Side-chain changes in a nanobody directed at an anti-sigma factor antagonist

Target, the anti-sigma factor antagonist of an Oscillospiraceae bacterium: MKMQKDVTFSENEKTLIAYIKCDIDHHTARRMREKIDSELFLKKPQLLIIDFSDVGFMDSSGLGLILGRVERATALRASVRVVGLSPTLMKLVRLAGIERVPNLSVSK

Starting nanobody (the binder), numbered sequentially: QVQLQESGGGLVQAGGSLRLSCAASGSISGINKMDWDRQAPGKQRELVATINSRSYTYYADSVKGRFTISRDNAKNTVYLQMNSLKPEDTAVYYCNAFKLIGLYTPDTYWGQGTQVTVSS

All structures and binding effects here are model predictions, and experiments might show otherwise.

1. The changes p.Asn52Val + p.Leu103Pro + p.Pro106Gly were made in the starting binder. In CDR2, Asn52 had packed against target Pro102 and hydrogen-bonded to its backbone; in CDR3, Leu103 had grazed target Ile49 and Arg81, and Pro106 had rested on target Lys14, Gln46 and Leu47. Predicted affinity was far lower than at the start. No reliable pose emerged. Valine cannot form a side-chain hydrogen bond, and the other changes may have reshaped CDR3.

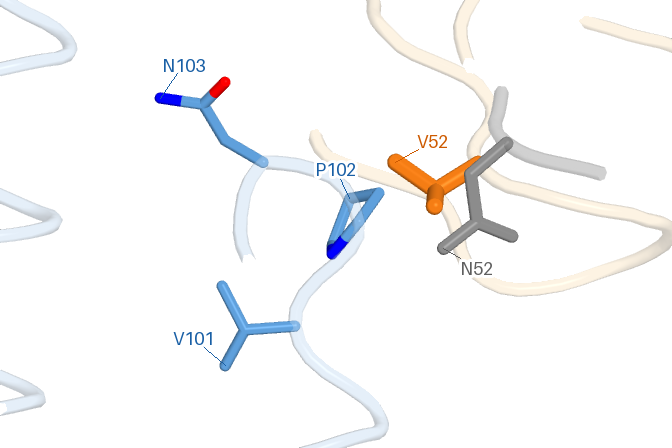
p.Asn52Val overlaid on the earlier pose near target Val101, Pro102 and Asn103 (old side chain gray, new orange, target residues blue). The close-ups each come from a single predicted structure, whose polar contacts are dashed; some don't hold up in repeat predictions, and the text doesn't count them.

2. In p.Lys33Gln + p.Tyr56Arg, the replaced residues had packed against target Asn103 (Lys33, CDR1) and target Arg100 and Pro102 (Tyr56, CDR2). The pair was predicted to reduce affinity greatly. The binder could not be placed with confidence; an arginine beside target Arg100 may have been repelled.

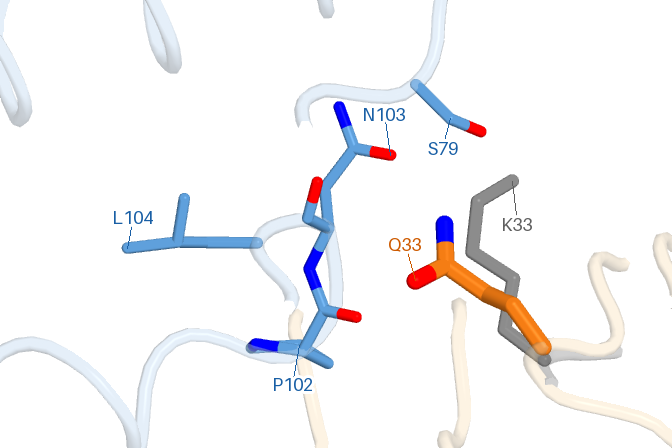
p.Lys33Gln overlaid on the earlier pose near target Ser79, Pro102 and Asn103.

3. The changes p.Tyr56Thr + p.Leu100Val replaced the ring lying against target Arg100 and Pro102 and a CDR3 leucine lying on target strand residues Leu47 and Arg81. With both, modelled affinity fell. The pose was uncertain, and the shorter side chains may have failed to reach their partners.

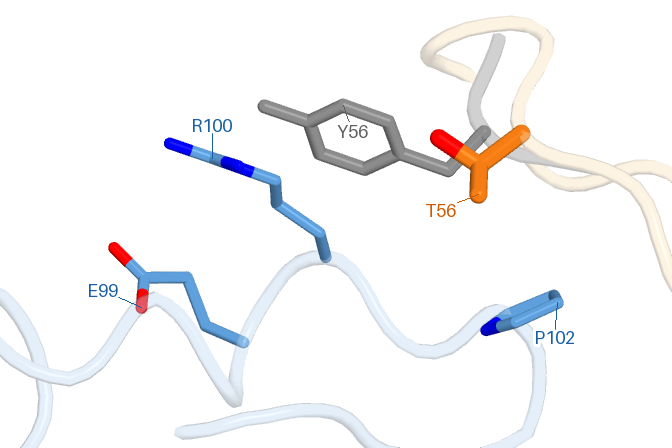
p.Tyr56Thr with target Glu99, Arg100 and Pro102.

4. The changes p.Leu100Phe + p.Thr105Ser + p.Thr108Asn all lay in CDR3. Leu100 had covered target Leu47 and Arg81, Thr105 had lacked a steady contact, and Thr108 had hydrogen-bonded to target Gln46. This variant's predicted affinity was much higher, and it became the running best. Phe100 kept both partners and added target Ser105, binder Ser105 brushed target Thr15 and Leu47, and Asn108 retained the hydrogen bond. Target Arg81 also gained a backbone hydrogen bond from Gly102 and packing from Leu103. The larger ring plausibly seated the loop better, although no change was tested alone.

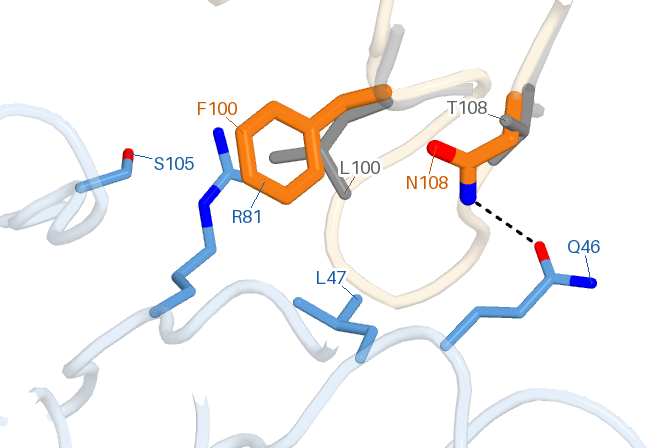
p.Leu100Phe + p.Thr108Asn with target Gln46, Leu47, Arg81 and Ser105.

5. The pair p.Asn52Tyr + p.Pro106Asp replaced the hydrogen-bond partner of target Pro102 and the proline against target Lys14, Gln46 and Leu47. Compared with the running best, it was predicted to weaken binding sharply. No dependable pose was found. Tyrosine may have been too bulky, or aspartate too polar beside target Leu47.

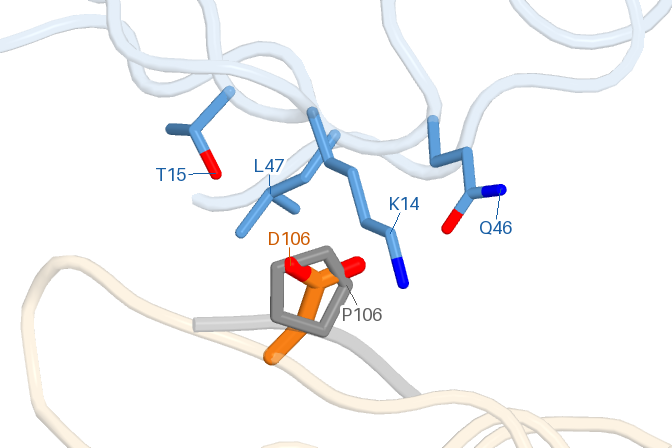
p.Pro106Asp with target Lys14, Thr15, Gln46 and Leu47.

6. Before p.Tyr56Met + p.Leu103Asp + p.Asp107Glu, Tyr56 had packed against target Arg100 and Pro102, Leu103 had bonded through its backbone to target Arg81 while covering Arg81 and Val83, and Asp107 had formed a salt bridge with target Lys14. With these changes, computed affinity dropped. Met56 kept both partners, but Asp103 kept only the backbone bond, Glu107 had no steady contact, and Gly102 lost its bond to target Arg81. The loosened CDR3 was a likely cause.

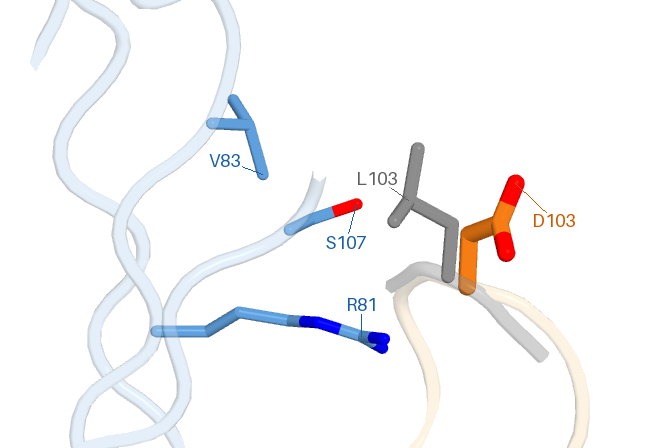
p.Leu103Asp with target Arg81, Val83 and Ser107.

7. The changes p.Tyr56His + p.Tyr58Met + p.Tyr104Asp removed three tyrosines. The first two had flanked target Pro102, also touching target Arg100 and Thr74, respectively; Tyr104 had covered target Ile17 and Ile49, its backbone bonding to target Thr15. Predicted affinity was far below that of the running best. No credible pose remained, perhaps because aspartate was ill suited to the two isoleucines.

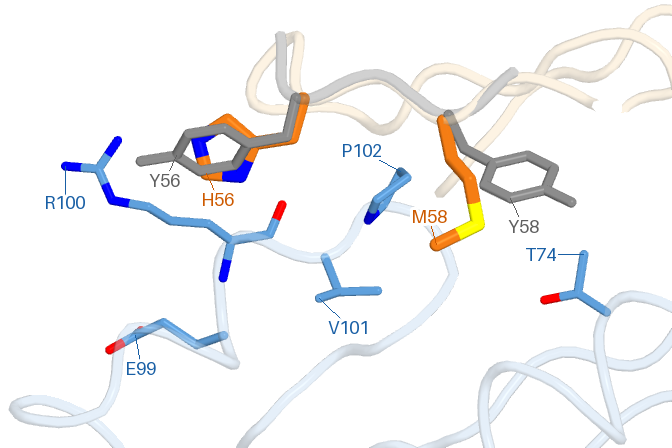
p.Tyr56His + p.Tyr58Met with target Thr74, Arg100 and Pro102.

8. The pair p.Thr57Arg + p.Asn96Gln altered residues that had only grazed target Pro102 and Arg77, respectively. It was predicted to reduce affinity greatly. The pose was unreliable, and such light contacts did not explain the loss.

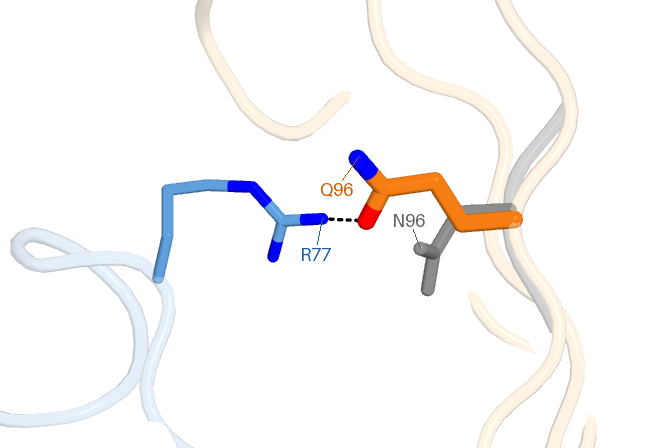
p.Asn96Gln with target Arg77.

9. Before p.Phe100Tyr + p.Pro106Val, Phe100 had lain on target Leu47, Arg81 and Ser105, and Pro106 on target Lys14, Gln46 and Leu47. With this pair, modelled affinity fell steeply. Tyr100 kept all three partners, whereas Val106 lost target Lys14. Target Ser79 lost a hydrogen bond from Lys33 and packing from Phe98, and Leu103 no longer packed on target Arg81. The added hydroxyl or the loss of proline's rigidity may have shifted the loop.

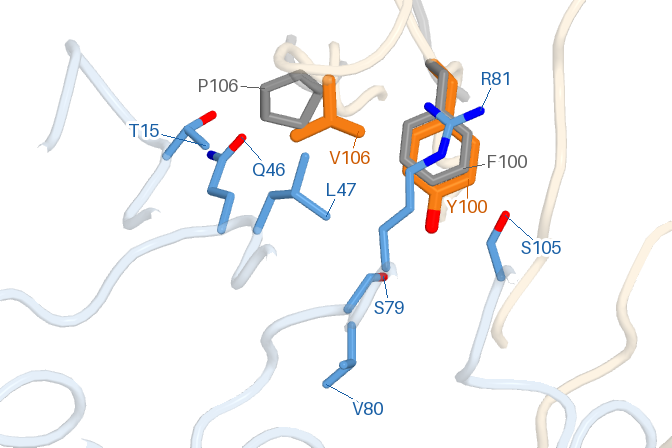
p.Phe100Tyr + p.Pro106Val with target Gln46, Leu47, Ser79, Arg81 and Ser105.

10. Before p.Asn32Tyr + p.Thr50Val + p.Leu103Glu, Asn32 (CDR1) had lacked a steady contact, Thr50 (CDR2) had touched target Pro102, and Leu103 had covered target Arg81 and Val83. Predicted affinity was about the same, and the running best was retained. Tyr32 bonded to the backbone of target Leu104 and packed on target Ser105, while Val50 still touched Pro102. Glu103 kept the backbone bond to Arg81 and traded packing for a hydrogen bond to target Ser107. Gains and losses may have cancelled.

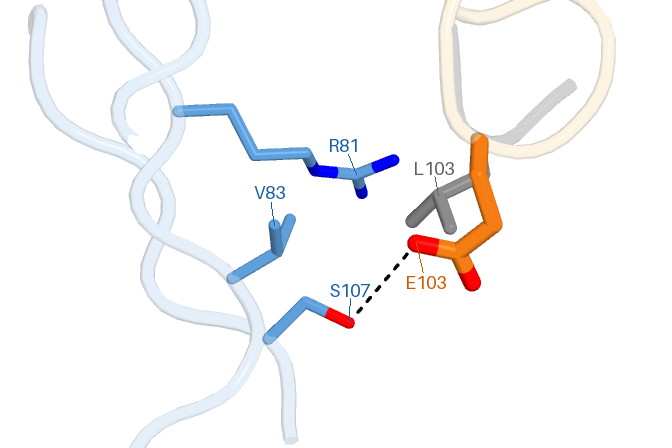
p.Leu103Glu with target Arg81, Val83 and Ser107.

11. The changes p.Tyr58Arg + p.Phe98Asp + p.Phe100Ile removed rings from target Thr74 and Pro102 (Tyr58), Ser79 (Phe98, CDR3), and Leu47, Arg81 and Ser105 (Phe100). They were predicted to weaken binding severely. No trustworthy pose was obtained, possibly because so much flat packing surface had gone.

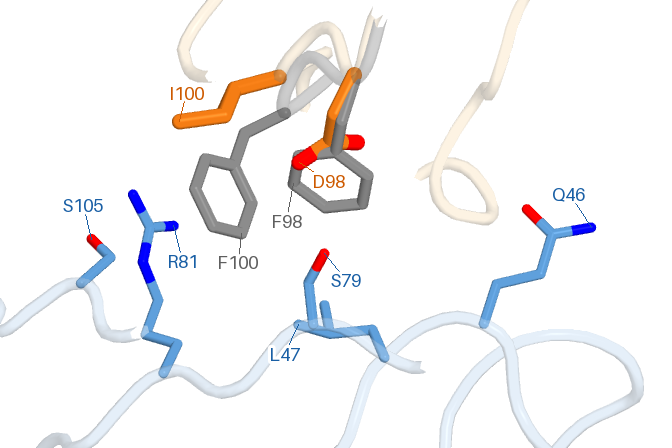
p.Phe98Asp + p.Phe100Ile overlaid on the earlier pose near target Leu47, Ser79 and Arg81.

12. The set p.Phe100Asp + p.Gly102Tyr + p.Pro106Glu replaced the two residues flanking target Leu47 and the glycine whose backbone had bonded to target Arg81. With it, computed affinity fell sharply. The binder had no well-defined placement; two carboxylates probably suited the nonpolar leucine poorly.

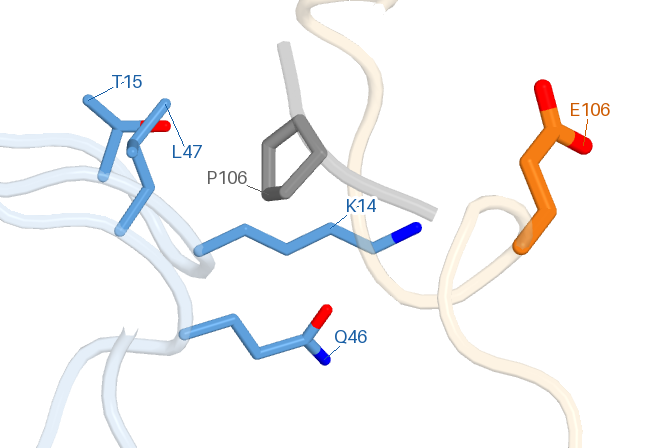
p.Pro106Glu overlaid on the earlier pose near target Lys14, Gln46 and Leu47.

13. Before p.Lys33Gly + p.Thr57Ser + p.Phe98His, Lys33 had bonded to target Ser79 and packed on target Asn103, despite lying near the like-charged target Arg77. Thr57 had brushed target Pro102, and Phe98 had covered Ser79. The variant's predicted affinity was much lower. Its pose was uncertain, and losing the contacts at Ser79 may have outweighed any relief of repulsion.

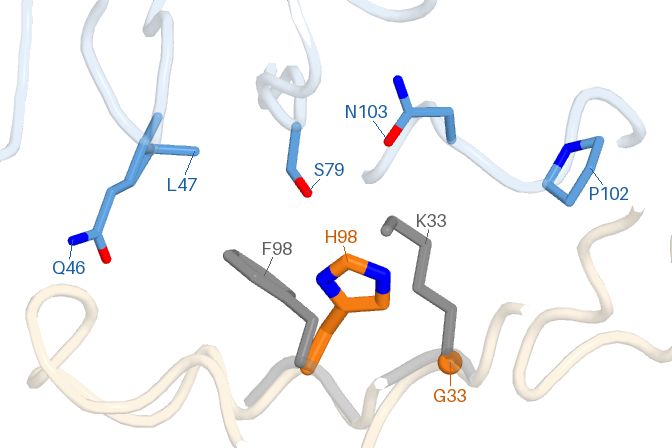
p.Lys33Gly + p.Phe98His overlaid on the earlier pose near target Ser79 and Asn103.

14. The set p.Phe98Ser + p.Gly102Arg + p.Asn108Tyr altered the partners of target Ser79, Arg81 and Gln46, respectively. It was predicted to reduce affinity greatly. No convincing pose resulted. Serine offered little packing surface, and the new arginine may have been repelled by target Arg81.

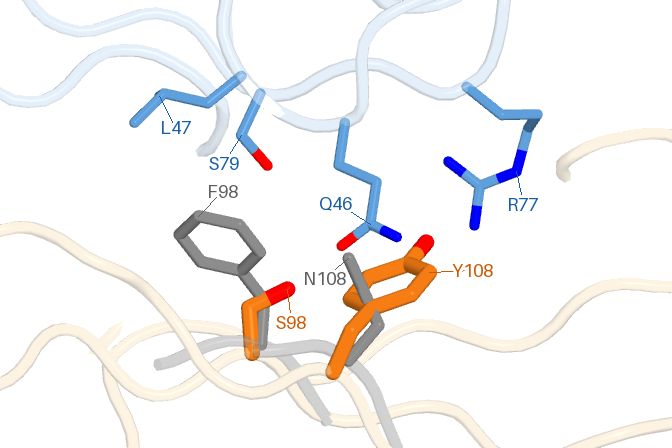
p.Phe98Ser + p.Asn108Tyr overlaid on the earlier pose near target Gln46 and Ser79.

15. The pair p.Asn52Phe + p.Tyr56Phe removed polar groups from two residues packed against target Pro102, one of them, Asn52, bonded to its backbone. With these changes, modelled affinity dropped steeply. The binder adopted another pose, with Phe52 on target Ser60, Leu63, Gly64 and Leu67, and Phe56 on target Leu67 and Glu71. Without the hydrogen bond, the rings may have preferred this leucine-bearing patch.

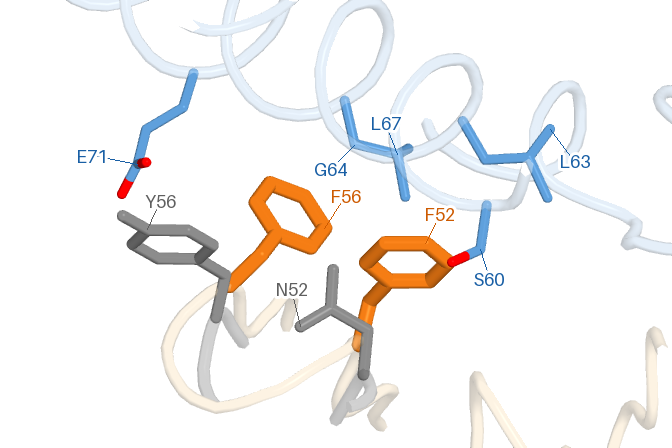
p.Asn52Phe + p.Tyr56Phe near target Leu63, Leu67 and Glu71, with the old binder overlaid on the new pose.

16. Before p.Arg54Lys + p.Asn108Thr, Arg54 (CDR2) had grazed target helix residue Glu99, and Asn108 had bonded to target Gln46. Predicted affinity was essentially unchanged, and the running best stood. Lys54 formed a salt bridge with Glu99 and Thr108 kept the hydrogen bond, while Gly102 lost its bond to target Arg81. Either small polar residue seemed to serve at position 108.

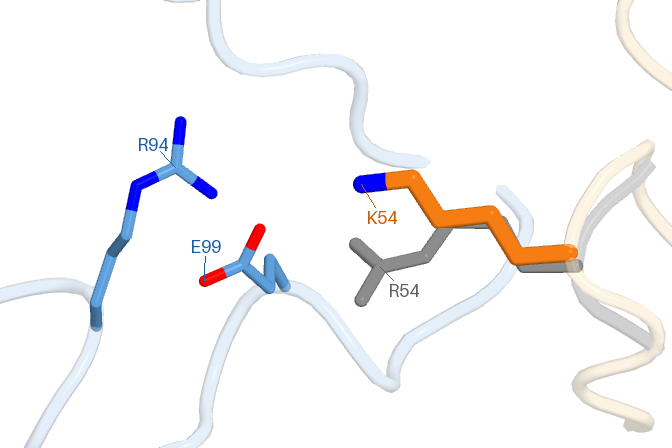
p.Arg54Lys with target Arg94 and Glu99.

17. The pair p.Ile101Thr + p.Asp107Glu altered a CDR3 residue without a steady contact and the salt-bridge partner of target Lys14. It was predicted to enhance affinity, and the variant became the running best. Thr101 also lacked a steady contact, and Glu107 kept the salt bridge, unlike in trial 6. Tyr104 gained packing on target Val83, while Gly102 lost its bond to target Arg81. The loop may have settled differently, but the contacts did not clearly explain the gain.

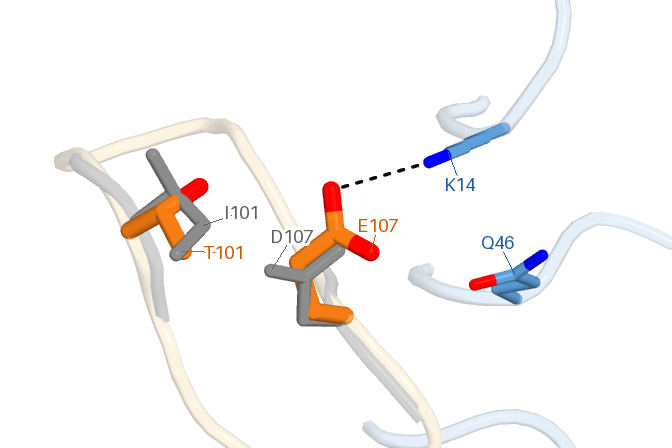
p.Ile101Thr + p.Asp107Glu with target Lys14 and Gln46.

18. Before p.Phe98Leu + p.Ser105Thr, Phe98 had packed on target Ser79, and binder Ser105 had brushed target Leu47. With this pair, computed affinity fell far below the new running best. Leu98 only grazed Ser79, and Thr105 grazed target Thr15. Lys33 lost its bond to Ser79, and Leu103 and Tyr104 lost packing on target Arg81 and Val83, respectively. These losses apparently outweighed a new salt bridge from Arg54 to target Glu99 and the restored Gly102 bond.

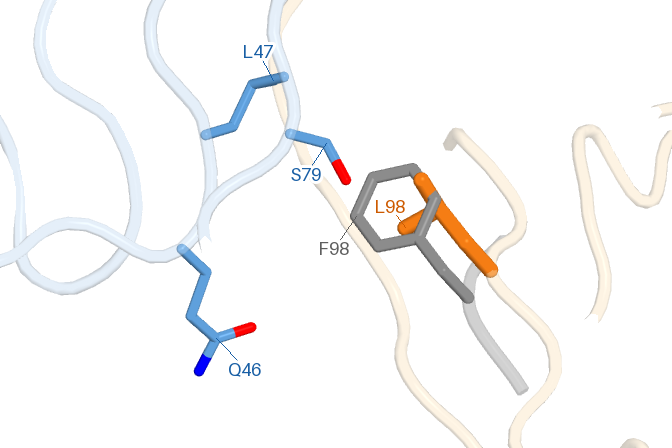
p.Phe98Leu with target Gln46, Leu47 and Ser79.

19. Before p.Arg54Lys + p.Leu103Ser, Arg54 had brushed target Glu99, and Leu103 had both packed on target Arg81 and bonded to it through the backbone. The variant's predicted affinity was lower, so it was not carried forward. Lys54 had no steady contact, and Ser103 kept only the backbone bond. Since Lys54 had been tolerated in trial 16, the lost packing was the likelier cause.

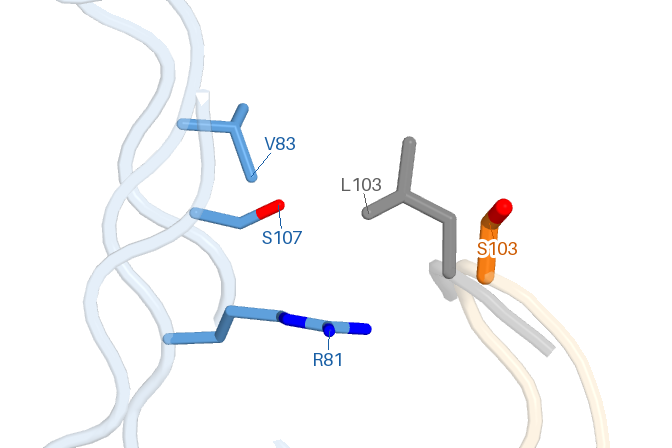
p.Leu103Ser with target Arg81, Val83 and Ser107.

The best design came from trial 17 and carried p.Leu100Phe + p.Ile101Thr + p.Thr105Ser + p.Asp107Glu + p.Thr108Asn. Its interface was modelled with confidence, and its predicted affinity was far above that of the starting binder.

Final sequence: QVQLQESGGGLVQAGGSLRLSCAASGSISGINKMDWDRQAPGKQRELVATINSRSYTYYADSVKGRFTISRDNAKNTVYLQMNSLKPEDTAVYYCNAFKFTGLYSPENYWGQGTQVTVSS

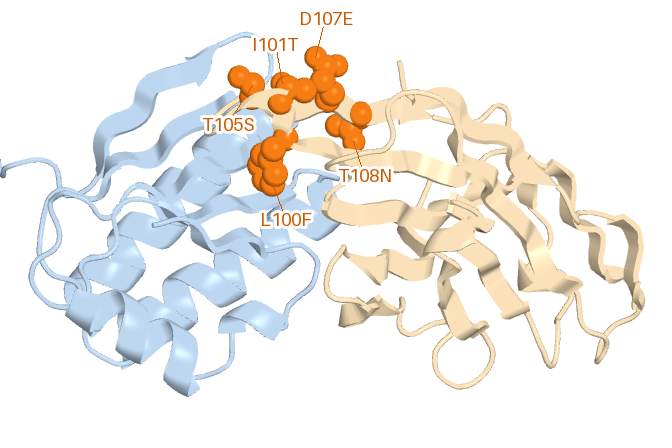
The final complex, with the target pale blue, the binder pale orange and side chains differing from the start as orange spheres.

Because changes were always made in groups, preferences at single positions remain inferences. On the target's strands, the predictions favored a CDR3 with Phe98 over Ser79, Phe100 over Leu47, Arg81 and Ser105, Tyr104 over Ile49 and Val83, and Pro106 against Lys14, Gln46 and Leu47. Binder position 103 appeared to need a side chain long enough to reach the target: leucine served, as did glutamate alongside other changes. An acid at 107 paired with target Lys14, and asparagine or threonine at 108 with target Gln46.

Around target Pro102, the predictions favored keeping the binder's hydrogen-bonding Asn52 and its Tyr56 and Tyr58. Binder Lys33 bonded to target Ser79, while binder Asp35 and Asp37, never varied, formed salt bridges with target Arg77. The predictions disfavored variants that replaced Asn52 or Pro106, gave up the phenylalanines at 98 or 100, shortened residue 103, or put acids against the target's nonpolar strand residues.